User: The target is a toxin from Rhodopseudomonas, and the binder is an antibody Fv with a heavy chain (HC) and a light chain (LC), each numbered sequentially.
Target sequence: MARKFRLSEQAEADLNSIWRYIASADVRAANGQIDRLTEAMDLLAEAPLAGRARPEFGAQLRSFFLRGYTIFYVVTPGGIEIARVLHERMDIDPADFS
Starting binder: VH: QVQLVESGGNVVQPGRSLRLSCTASGFTFSDYLMHWVRQAPDKGLEWVAIISQNGRFKFYADSVKGRFTISRDNSKDTLYLQMNSLRAEDTAVYYCAKEVSAERFTGAMDVWGQGTTVTVSS VL: DIQMTQSPSTLSASVGDRVTITCRASQSVGNLLAWYQQKPGKAPKLLIYKASNLQSGVPSRFSGSGSGTEFTLTISGLQPDDFATYYCQQGKQTSTFGQGTKVEIK

Modelled complex:
Amino acid sequence: MARKFRLSEQAEADLNSIWRYIASADVRAANGQIDRLTEAMDLLAEAPLAGRARPEFGAQLRSFFLRGYTIFYVVTPGGIEIARVLHERMDIDPADFS
Amino acid sequence: QVQLVESGGNVVQPGRSLRLSCTASGFTFSDYLMHWVRQAPDKGLEWVAIISQNGRFKFYADSVKGRFTISRDNSKDTLYLQMNSLRAEDTAVYYCAKEVSAERFTGAMDVWGQGTTVTVSS
Amino acid sequence: DIQMTQSPSTLSASVGDRVTITCRASQSVGNLLAWYQQKPGKAPKLLIYKASNLQSGVPSRFSGSGSGTEFTLTISGLQPDDFATYYCQQGKQTSTFGQGTKVEIK
């Protein structure tokens, strides 16, 4: 069985916010950023330990930085679950993951 | 000239599934984001879902998340809405709609179909 | 989610009147605000997008203004054809519609 990523409700909302912010100026650029992020999620599902462990934000939490955004995820039996996708300039708070 | 035509609306029992189609003509379908919007009898408009040109970005209203899937086939100029686990509150006229601009997102929809009616009743 | 509240819910006016419909957002939507007209049994028709841009083919008696959280649709010199329900819609997040304003001619 191929390993897969799954988006939490918060991660879906994060991607929507990212997409809509970029798309108001350039839809093609917005689509490209979403494609890069989801391609990274596919790769992380196949290699879950490629990201950094982030126990300060959550016991099983890992992160992976890509082009101004950080993907936060946990490893699951079937791959990974994406917890959040946050812009690099956002203050990160443990409450962002509860 | 520019036209959207929905089909697939029906009367079904709760828990069943339906697939709606929307066929586009008179414009380059693959250039535009597409929306589904619904309207329950004697009610206002409720946005349902959006899909990007290549189909990779999709987003849903909370009321349908996990049950509905938006998709498109650009080779057939057709937009789809797969509706699973239908509920009475999903009863509505369903419209497909074209995003006004191919280049800058506004959320505004300039071309609408005439709608297809979905009735979910026991 | 961004809540969109229209006022009034129903408006009675005479031909020739200046009519104003207000739309309030629970948080800023910038200028990503559209206005639609809908007549019974018909699909909505886009009037205004990006708060103030008049859609092609829409009579110039329709105008939109506002930004952020407060928006106004104005009909200058109401015509019999303008009897309809009007909706605002934000495009910043989840594309939420207002509840509608029914304009009745008396």
The structures and the outcomes alike are a prediction model's output, and no experiment has tested them.
The first mutant carries two substitutions: proline in place of HC Ala102 and glycine in place of LC Gln93. In the starting design, Ala102 makes only slight contact with the target's Val27, and Gln93 only slight contact with the target's Arg20. Claim: this mutant is predicted to bind better than the baseline. Agree or disagree?

Expert: Agree; it is predicted to bind better, so both substitutions are carried into the baseline. Pro102 still only grazes Val27. LC Gly93 now makes a hydrogen bond to the target's Arg20 through its backbone, while the similar bond from LC Gly91 disappears. With no side chain, glycine may let the backbone come closer to Arg20. The two changes arrive together, so neither can be given the credit.

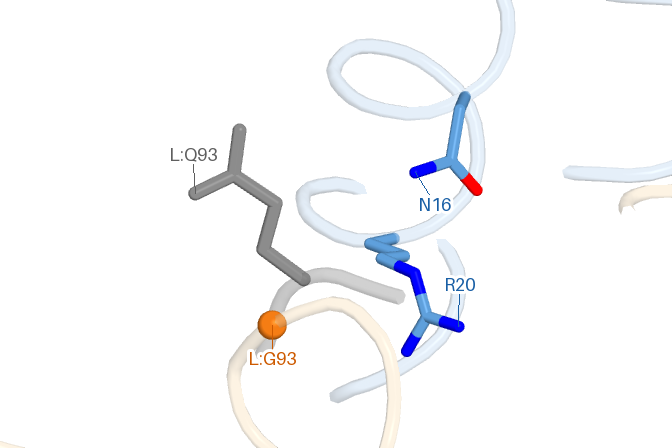
Glycine in place of LC Gln93, near the target's Asn16 and Arg20, with the old side chain in gray, the new residue in orange and the target in blue. In every panel, a dashed line is a polar contact in that particular model; the text goes by what most predictions agree on, which may be fewer bonds.

User: Next is aspartate in place of HC Gln53, which hydrogen-bonds to the target's Asn31. Is this mutant expected to be a step backward?

Expert: No, more like standing still: predicted binding is about equal, and the baseline stays as it was. Asp53 keeps the hydrogen bond to Asn31. Around it, HC Ser52 and HC Phe59 now pack against the target's Trp19, and HC Phe57 reaches Leu15. In exchange, HC Asn54 loses its hydrogen bond to the target's Asp35, and HC Arg56 loses its salt bridge to the same residue. The gains and losses probably offset each other.

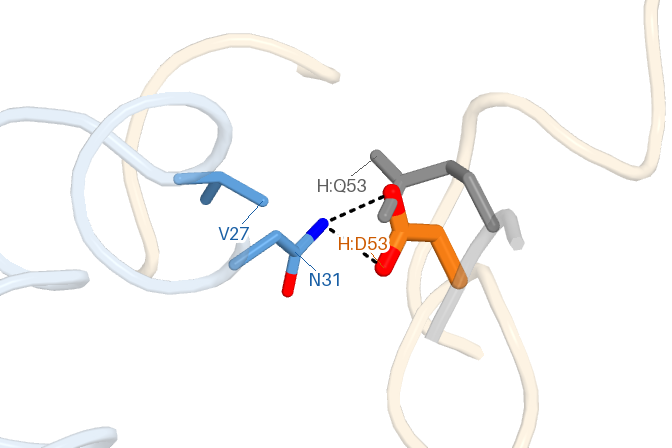
Aspartate in place of HC Gln53, with the target's Val27 and Asn31.

User: Now a double mutant, with tyrosine in place of both HC Arg56 and HC Phe105. Arg56 lies against the target's Asp35 and forms a salt bridge with it. Phe105 packs against Trp19, Arg20 and Ala23 of the target, and its backbone pairs with that of Ala23. How should this mutant rank against the baseline in predicted binding?

Expert: Below it; the prediction is worse, and neither substitution is kept. Tyr105 holds all of the old contacts and adds a hydrogen bond to Arg20. Tyr56, however, has only a faint contact with Asp35. HC Ile50 also comes to rest on Trp19. The likely cost is the lost charge pairing, since tyrosine is neutral and cannot replace arginine's salt bridge, but the pair alone doesn't show which change does the harm.

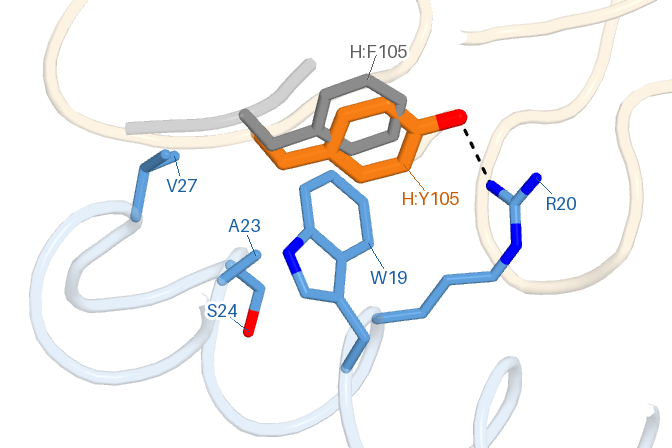
Tyrosine in place of HC Phe105, with the target's Trp19, Arg20, Ala23, Ser24 and Val27.

User: The next mutant has arginine in place of HC Asn54 and valine in place of HC Glu103. Asn54 hydrogen-bonds to the target's Asp35, while Glu103 pairs backbone to backbone with Val27. True or false: these substitutions are predicted to cost the binder some of its binding?

Expert: True, and the predicted loss is large, so the baseline is unchanged. The intended spots look satisfied: Arg54 forms a salt bridge with Asp35, and Val103 keeps the backbone pairing. HC Ser52 and HC Phe59 gain contact with Trp19, and HC Arg56 with Ile34. But HC Gln53 loses its hydrogen bond to Asn31, and HC Phe105 no longer packs against Trp19. Losing that aromatic contact may matter most, though the two substitutions can't be separated.

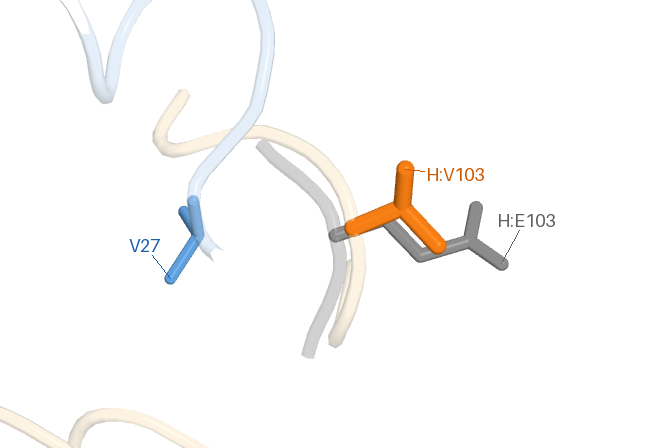
Valine in place of HC Glu103, with the target's Val27.

User: What about tyrosine in place of HC Phe105 on its own? The phenylalanine still packs against Trp19, Arg20 and Ala23 in the baseline and pairs with Ala23 through its backbone. Claim: this mutant is predicted to be the better binder. Agree or disagree?

Expert: Disagree; it is predicted to bind far worse, and Phe105 stays. Tyr105 keeps the backbone pairing and its contact with Ala23, but loses Trp19 and Arg20. The added hydroxyl is polar, and it may suit this largely nonpolar contact poorly. The single change also sheds light on the earlier double mutant: tyrosine here is enough to do harm, even though its contacts looked intact there.

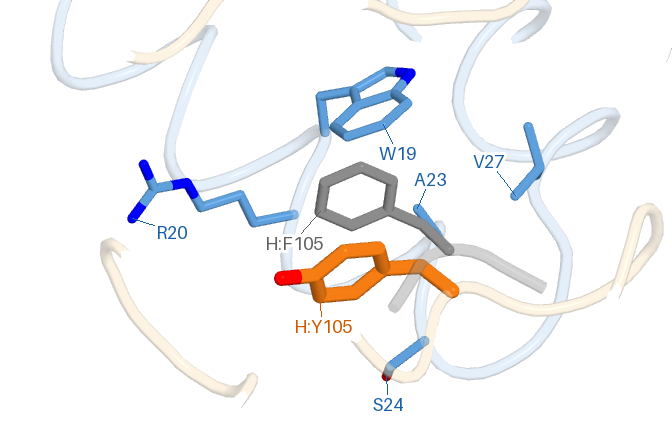
Tyrosine alone in place of HC Phe105, with the target's Trp19, Arg20, Ala23, Ser24 and Val27.

User: Turning to the light chain, phenylalanine replaces LC Gly93, whose backbone hydrogen-bonds to the target's Arg20. Would that be a predicted step backward?

Expert: Yes, predicted binding worsens, and the baseline keeps glycine. The contacts don't explain why. Phe93 retains the backbone bond to Arg20, LC Gly91 regains one of its own, and HC Lys65 gains a salt bridge with the target's Glu12. One possibility is that the large ring is simply too bulky for this position.

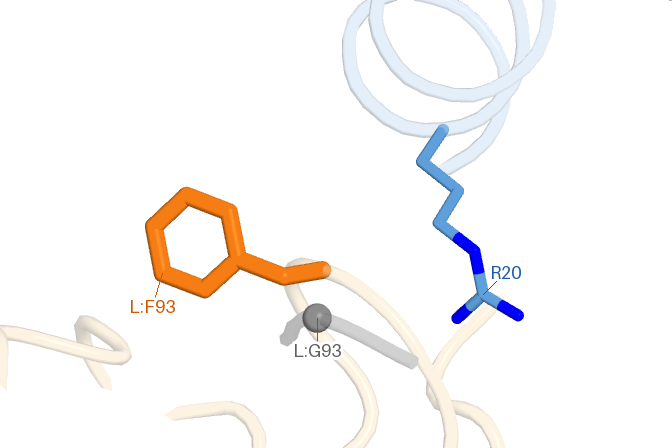
Phenylalanine in place of LC Gly93, with the target's Arg20.

User: Next, asparagine in place of HC Arg56, the residue that packs against Asp35 of the target and forms a salt bridge with it. Where should this mutant rank against the baseline?

Expert: Level with it, by prediction, so the baseline doesn't move. Asn56 replaces the salt bridge with a hydrogen bond to Asp35, and HC Ile50 gains contact with Trp19. A polar side chain that still bonds to the acid may be enough here, with the new Ile50 contact perhaps helping to make up the difference.

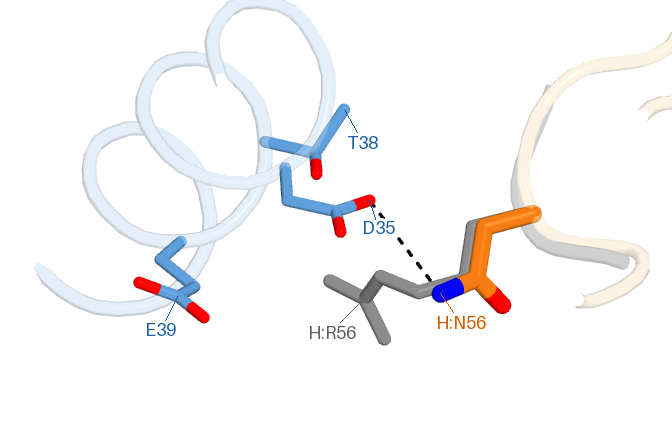
Asparagine in place of HC Arg56, with the target's Asp35, Thr38 and Glu39.

User: Now serine in place of HC Arg104, which makes light contact with Ala23, Ser24, Ala25 and Val27 of the target. True or false: the mutant is predicted to lose binding?

Expert: True, it is predicted to bind worse, and Arg104 remains. Ser104 does settle against Ala25, and HC Ser52 and HC Phe59 both gain contact with Trp19. Elsewhere, HC Leu33 leaves Val27, HC Gln53 loses its bond to Asn31, and HC Asn54 loses its bond to Asp35. The loss of those two polar contacts probably outweighs the gains.

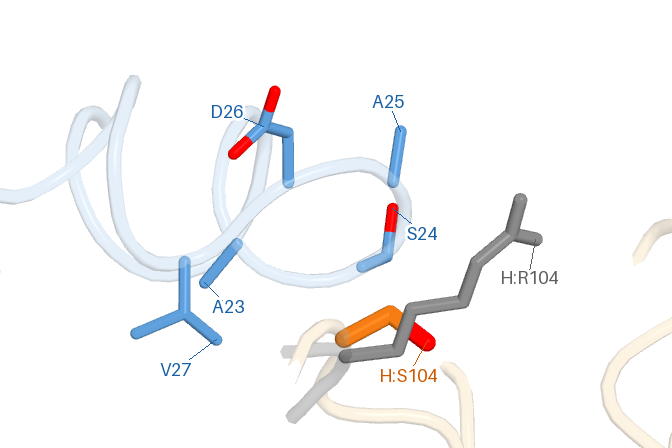
Serine in place of HC Arg104, with the target's Ala23, Ser24, Ala25, Asp26 and Val27.

User: Another pair: tyrosine in place of HC Ile50, which only brushes the target's Trp19, and phenylalanine in place of HC Glu103, which pairs with Val27 through its backbone. Claim: this mutant is predicted to beat the baseline. Agree or disagree?

Expert: Disagree; predicted binding is far worse, and neither change is adopted. Tyr50 gains a hydrogen bond to Arg20, and Phe103 keeps the backbone pairing. HC Ser52 packs against Trp19, and HC Phe59 against both Trp19 and Arg20. Again, though, Leu33 loses Val27, Gln53 loses Asn31 and Asn54 loses Asp35. The added bulk may push neighboring residues out of place, but which substitution is responsible remains open.

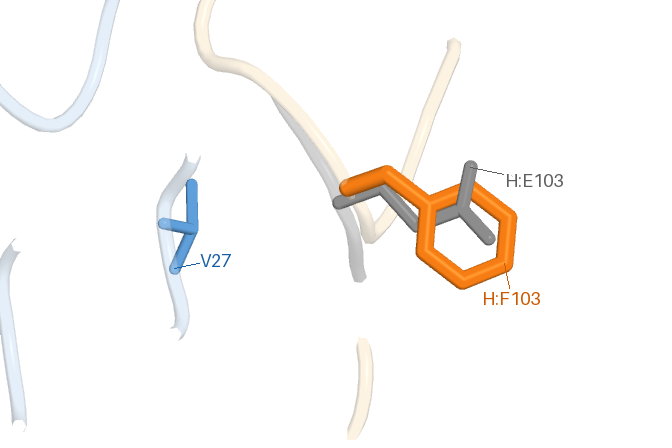
Phenylalanine in place of HC Glu103, with the target's Val27.

User: The next mutant has arginine in place of HC Phe59 and serine in place of HC Phe105. Phe59 packs against Glu12 and Asn16 of the target; Phe105 has its contacts with Trp19, Arg20 and Ala23, plus the backbone pairing. Is this a predicted step backward?

Expert: Yes, it is predicted to bind worse, and both phenylalanines stay. Arg59 hydrogen-bonds to the backbone of Glu12 and still lies against Asn16. Ser105 bonds to Arg20 and keeps both its contact with Ala23 and the backbone pairing, but it no longer reaches Trp19. Two aromatic side chains are gone, and the new polar contacts probably don't make up for the lost nonpolar surface. The shares of the blame can't be divided.

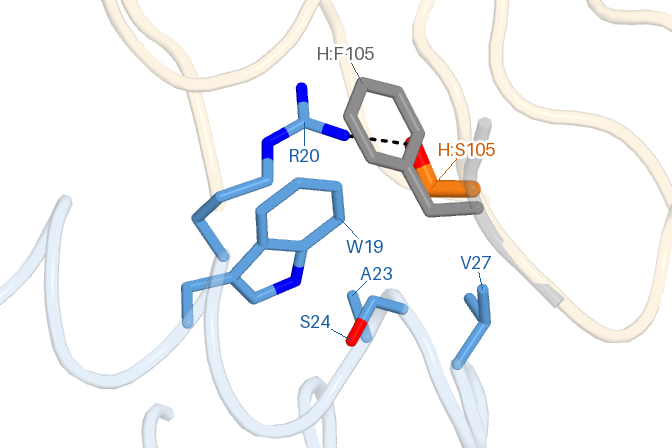
Serine in place of HC Phe105, with the target's Trp19, Arg20, Ala23, Ser24 and Val27.

User: What of phenylalanine in place of HC Ser52, a small residue in slight contact with the target's Asn31? How should it rank in predicted binding?

Expert: Far below the baseline, which keeps Ser52. The model doesn't settle on a trustworthy placement for this mutant, so there are no new contacts to interpret. A large aromatic ring may be too big for a spot that serine fills.

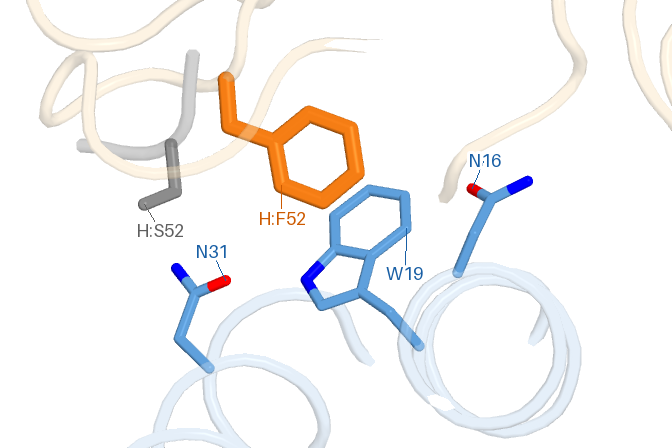
Phenylalanine in place of HC Ser52, with the target's Asn16, Trp19 and Asn31.

User: Now valine in place of HC Leu33, which packs against both Trp19 and Val27 of the target. True or false: this shortening is predicted to cost binding?

Expert: False; the mutant is predicted to gain binding, and Val33 joins the baseline. Val33 keeps its contact with Trp19 but gives up Val27, while HC Ile50 now packs against Trp19. The smaller side chain may make room for Ile50 to do so. As a single substitution, this one earns its predicted gain alone.

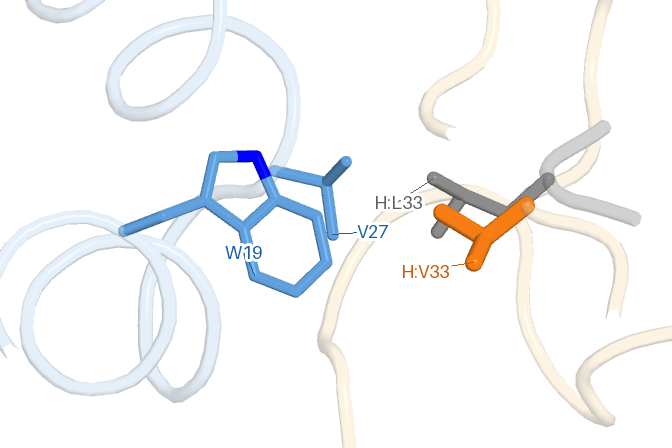
Valine in place of HC Leu33, with the target's Trp19 and Val27.

User: From that new baseline comes a triple mutant: threonine in place of HC Ser52, glutamine in place of HC Pro102 and aspartate in place of HC Glu103. Ser52 lightly touches Trp19 and Asn31, Pro102 lightly touches Val27, and Glu103 pairs with Val27 through its backbone. Claim: it is predicted to bind better. Agree or disagree?

Expert: Disagree; it is predicted to bind worse, and none of the three is kept. The contacts give no reason. Thr52 packs more fully against Trp19 and Asn31, Gln102 touches Val27 as lightly as proline did, and Asp103 preserves the backbone pairing. HC Phe57 even gains Leu15, and HC Arg104 gains Ala25. More contacts don't guarantee a better prediction, and the culprit among the three is unknown.

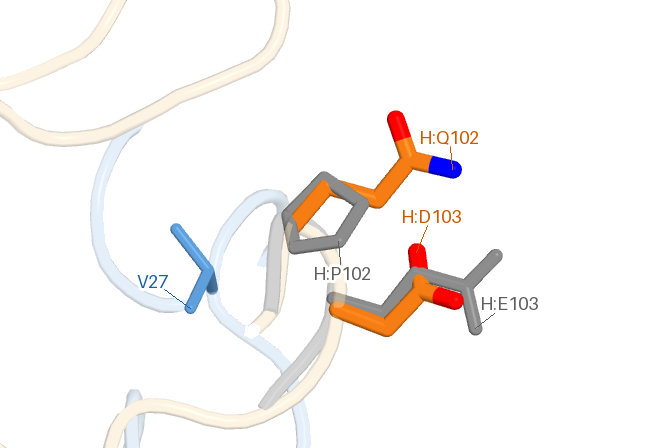
Aspartate in place of HC Glu103 and glutamine in place of HC Pro102, with the target's Val27.

User: Another triple: methionine in place of HC Gln53, tyrosine in place of HC Phe59 and tryptophan in place of LC Gly91. Gln53 hydrogen-bonds to Asn31, Phe59 packs against Glu12, Ala13 and Asn16, and Gly91 lightly touches Arg20. Would this be a predicted step backward?

Expert: Yes, a large one, and the baseline stands. The model finds no reliable placement for the mutant, so its contacts can't be compared. Replacing glycine with bulky tryptophan is a plausible cause, as is trading polar glutamine for greasy methionine, but the trio can't be untangled.

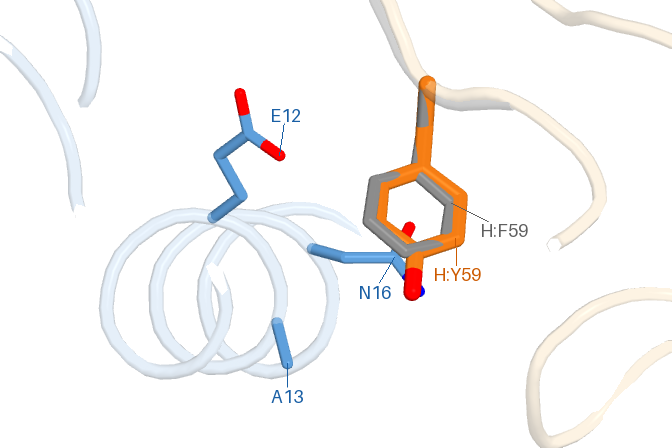
Tyrosine in place of HC Phe59, with the mutant laid onto the earlier design's pose beside the target's Glu12, Ala13 and Asn16.

User: Next, leucine in place of HC Val33 together with threonine in place of HC Ser52. Val33 packs against Trp19, and Ser52 lightly touches Trp19 and Asn31. Where does this mutant rank?

Expert: Below the baseline, with worse predicted binding, so Val33 and Ser52 stay. Leu33 regains Val27 alongside Trp19, and Thr52 packs against Trp19 and Asn31. But HC Ile50 leaves Trp19, HC Asn54 loses its bond to Asp35, and HC Phe59 loses Glu12. Leucine's extra size may again keep Ile50 away, in line with the gain seen when it was shortened to valine, though threonine may contribute.

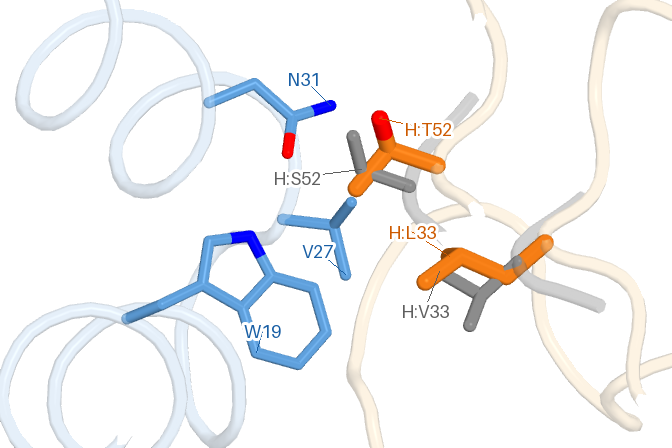
Leucine in place of HC Val33 and threonine in place of HC Ser52, with the target's Trp19, Val27 and Asn31.

User: Now asparagine in place of HC Ser52, tyrosine in place of HC Phe59 and aspartate in place of LC Ser95. Ser52 lightly touches Trp19 and Asn31, Phe59 packs against Glu12, Ala13 and Asn16, and Ser95 only grazes Arg20. True or false: the trio is predicted to cost binding?

Expert: False; it is predicted to gain binding, and all three substitutions enter the baseline. Asn52 packs against Trp19 and Asn31 and hydrogen-bonds to Asn31. Tyr59 keeps all three of its predecessor's contacts. LC Asp95 forms a salt bridge with Arg20, and the backbone of LC Gly93 adds a bond to Asn16. HC Phe57 loses Ile34, and LC Thr94 loses its bond to Asn16. The new pairing of opposite charges probably helps, but the credit belongs to the set.

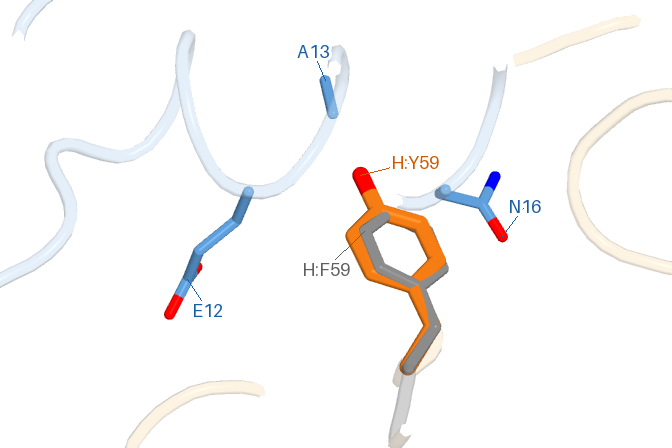
Tyrosine in place of HC Phe59, with the target's Glu12, Ala13 and Asn16.

User: Which design is best overall, and what does it carry?

Expert: This last baseline is the best, and it is predicted to bind far better than the starting design. It carries Val33, Asn52, Tyr59 and Pro102 in HC, and Gly93 and Asp95 in LC.
Final binder: VH: QVQLVESGGNVVQPGRSLRLSCTASGFTFSDYVMHWVRQAPDKGLEWVAIINQNGRFKYYADSVKGRFTISRDNSKDTLYLQMNSLRAEDTAVYYCAKEVSPERFTGAMDVWGQGTTVTVSS VL: DIQMTQSPSTLSASVGDRVTITCRASQSVGNLLAWYQQKPGKAPKLLIYKASNLQSGVPSRFSGSGSGTEFTLTISGLQPDDFATYYCQQGKGTDTFGQGTKVEIK

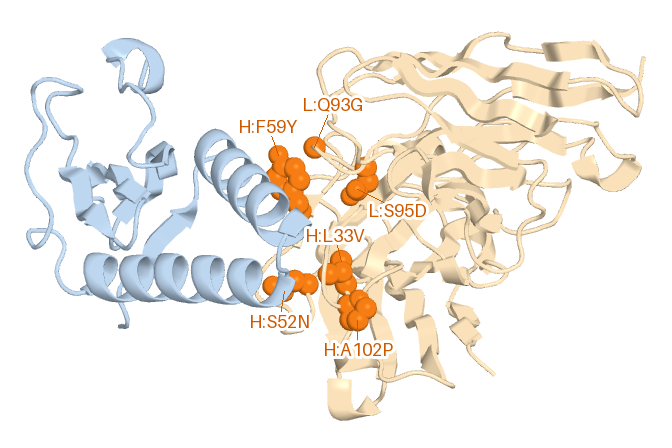
The whole final complex, with the target in pale blue, the binder in pale orange and the side chains that differ from the start as orange spheres.

User: So what does this target want from a binder?

Expert: The predictions favor a nonpolar center around the target's Trp19. HC 105 should stay phenylalanine: tyrosine alone is predicted to be far worse, and serine appears only in a losing pair. HC 33 favors valine over leucine, and HC Ile50 is best left alone, since its one replacement, tyrosine, belongs to a poor pair.

Around that center, polar partners suit the target's polar residues. HC 53 can be glutamine or aspartate, both bonding to Asn31, and HC 56 can be arginine or asparagine, both bonding to Asp35. HC 52 should avoid phenylalanine; asparagine appears in a winning set and threonine in two losing ones. HC 59 seems to want an aromatic ring against Glu12, Ala13 and Asn16, although tyrosine has one good and one bad set to its name. HC Arg104 is worth keeping over serine.

On the light chain, position 93 favors glycine over phenylalanine, and glycine at 91 looks safer than tryptophan. Aspartate at 95 is a promising match for Arg20, though it is untested alone. HC Glu103 is best kept, because every set that changes it does worse, even with its backbone pairing to Val27 intact. Above all, avoid bulk in tight spots, and don't judge a mutant by its contacts alone.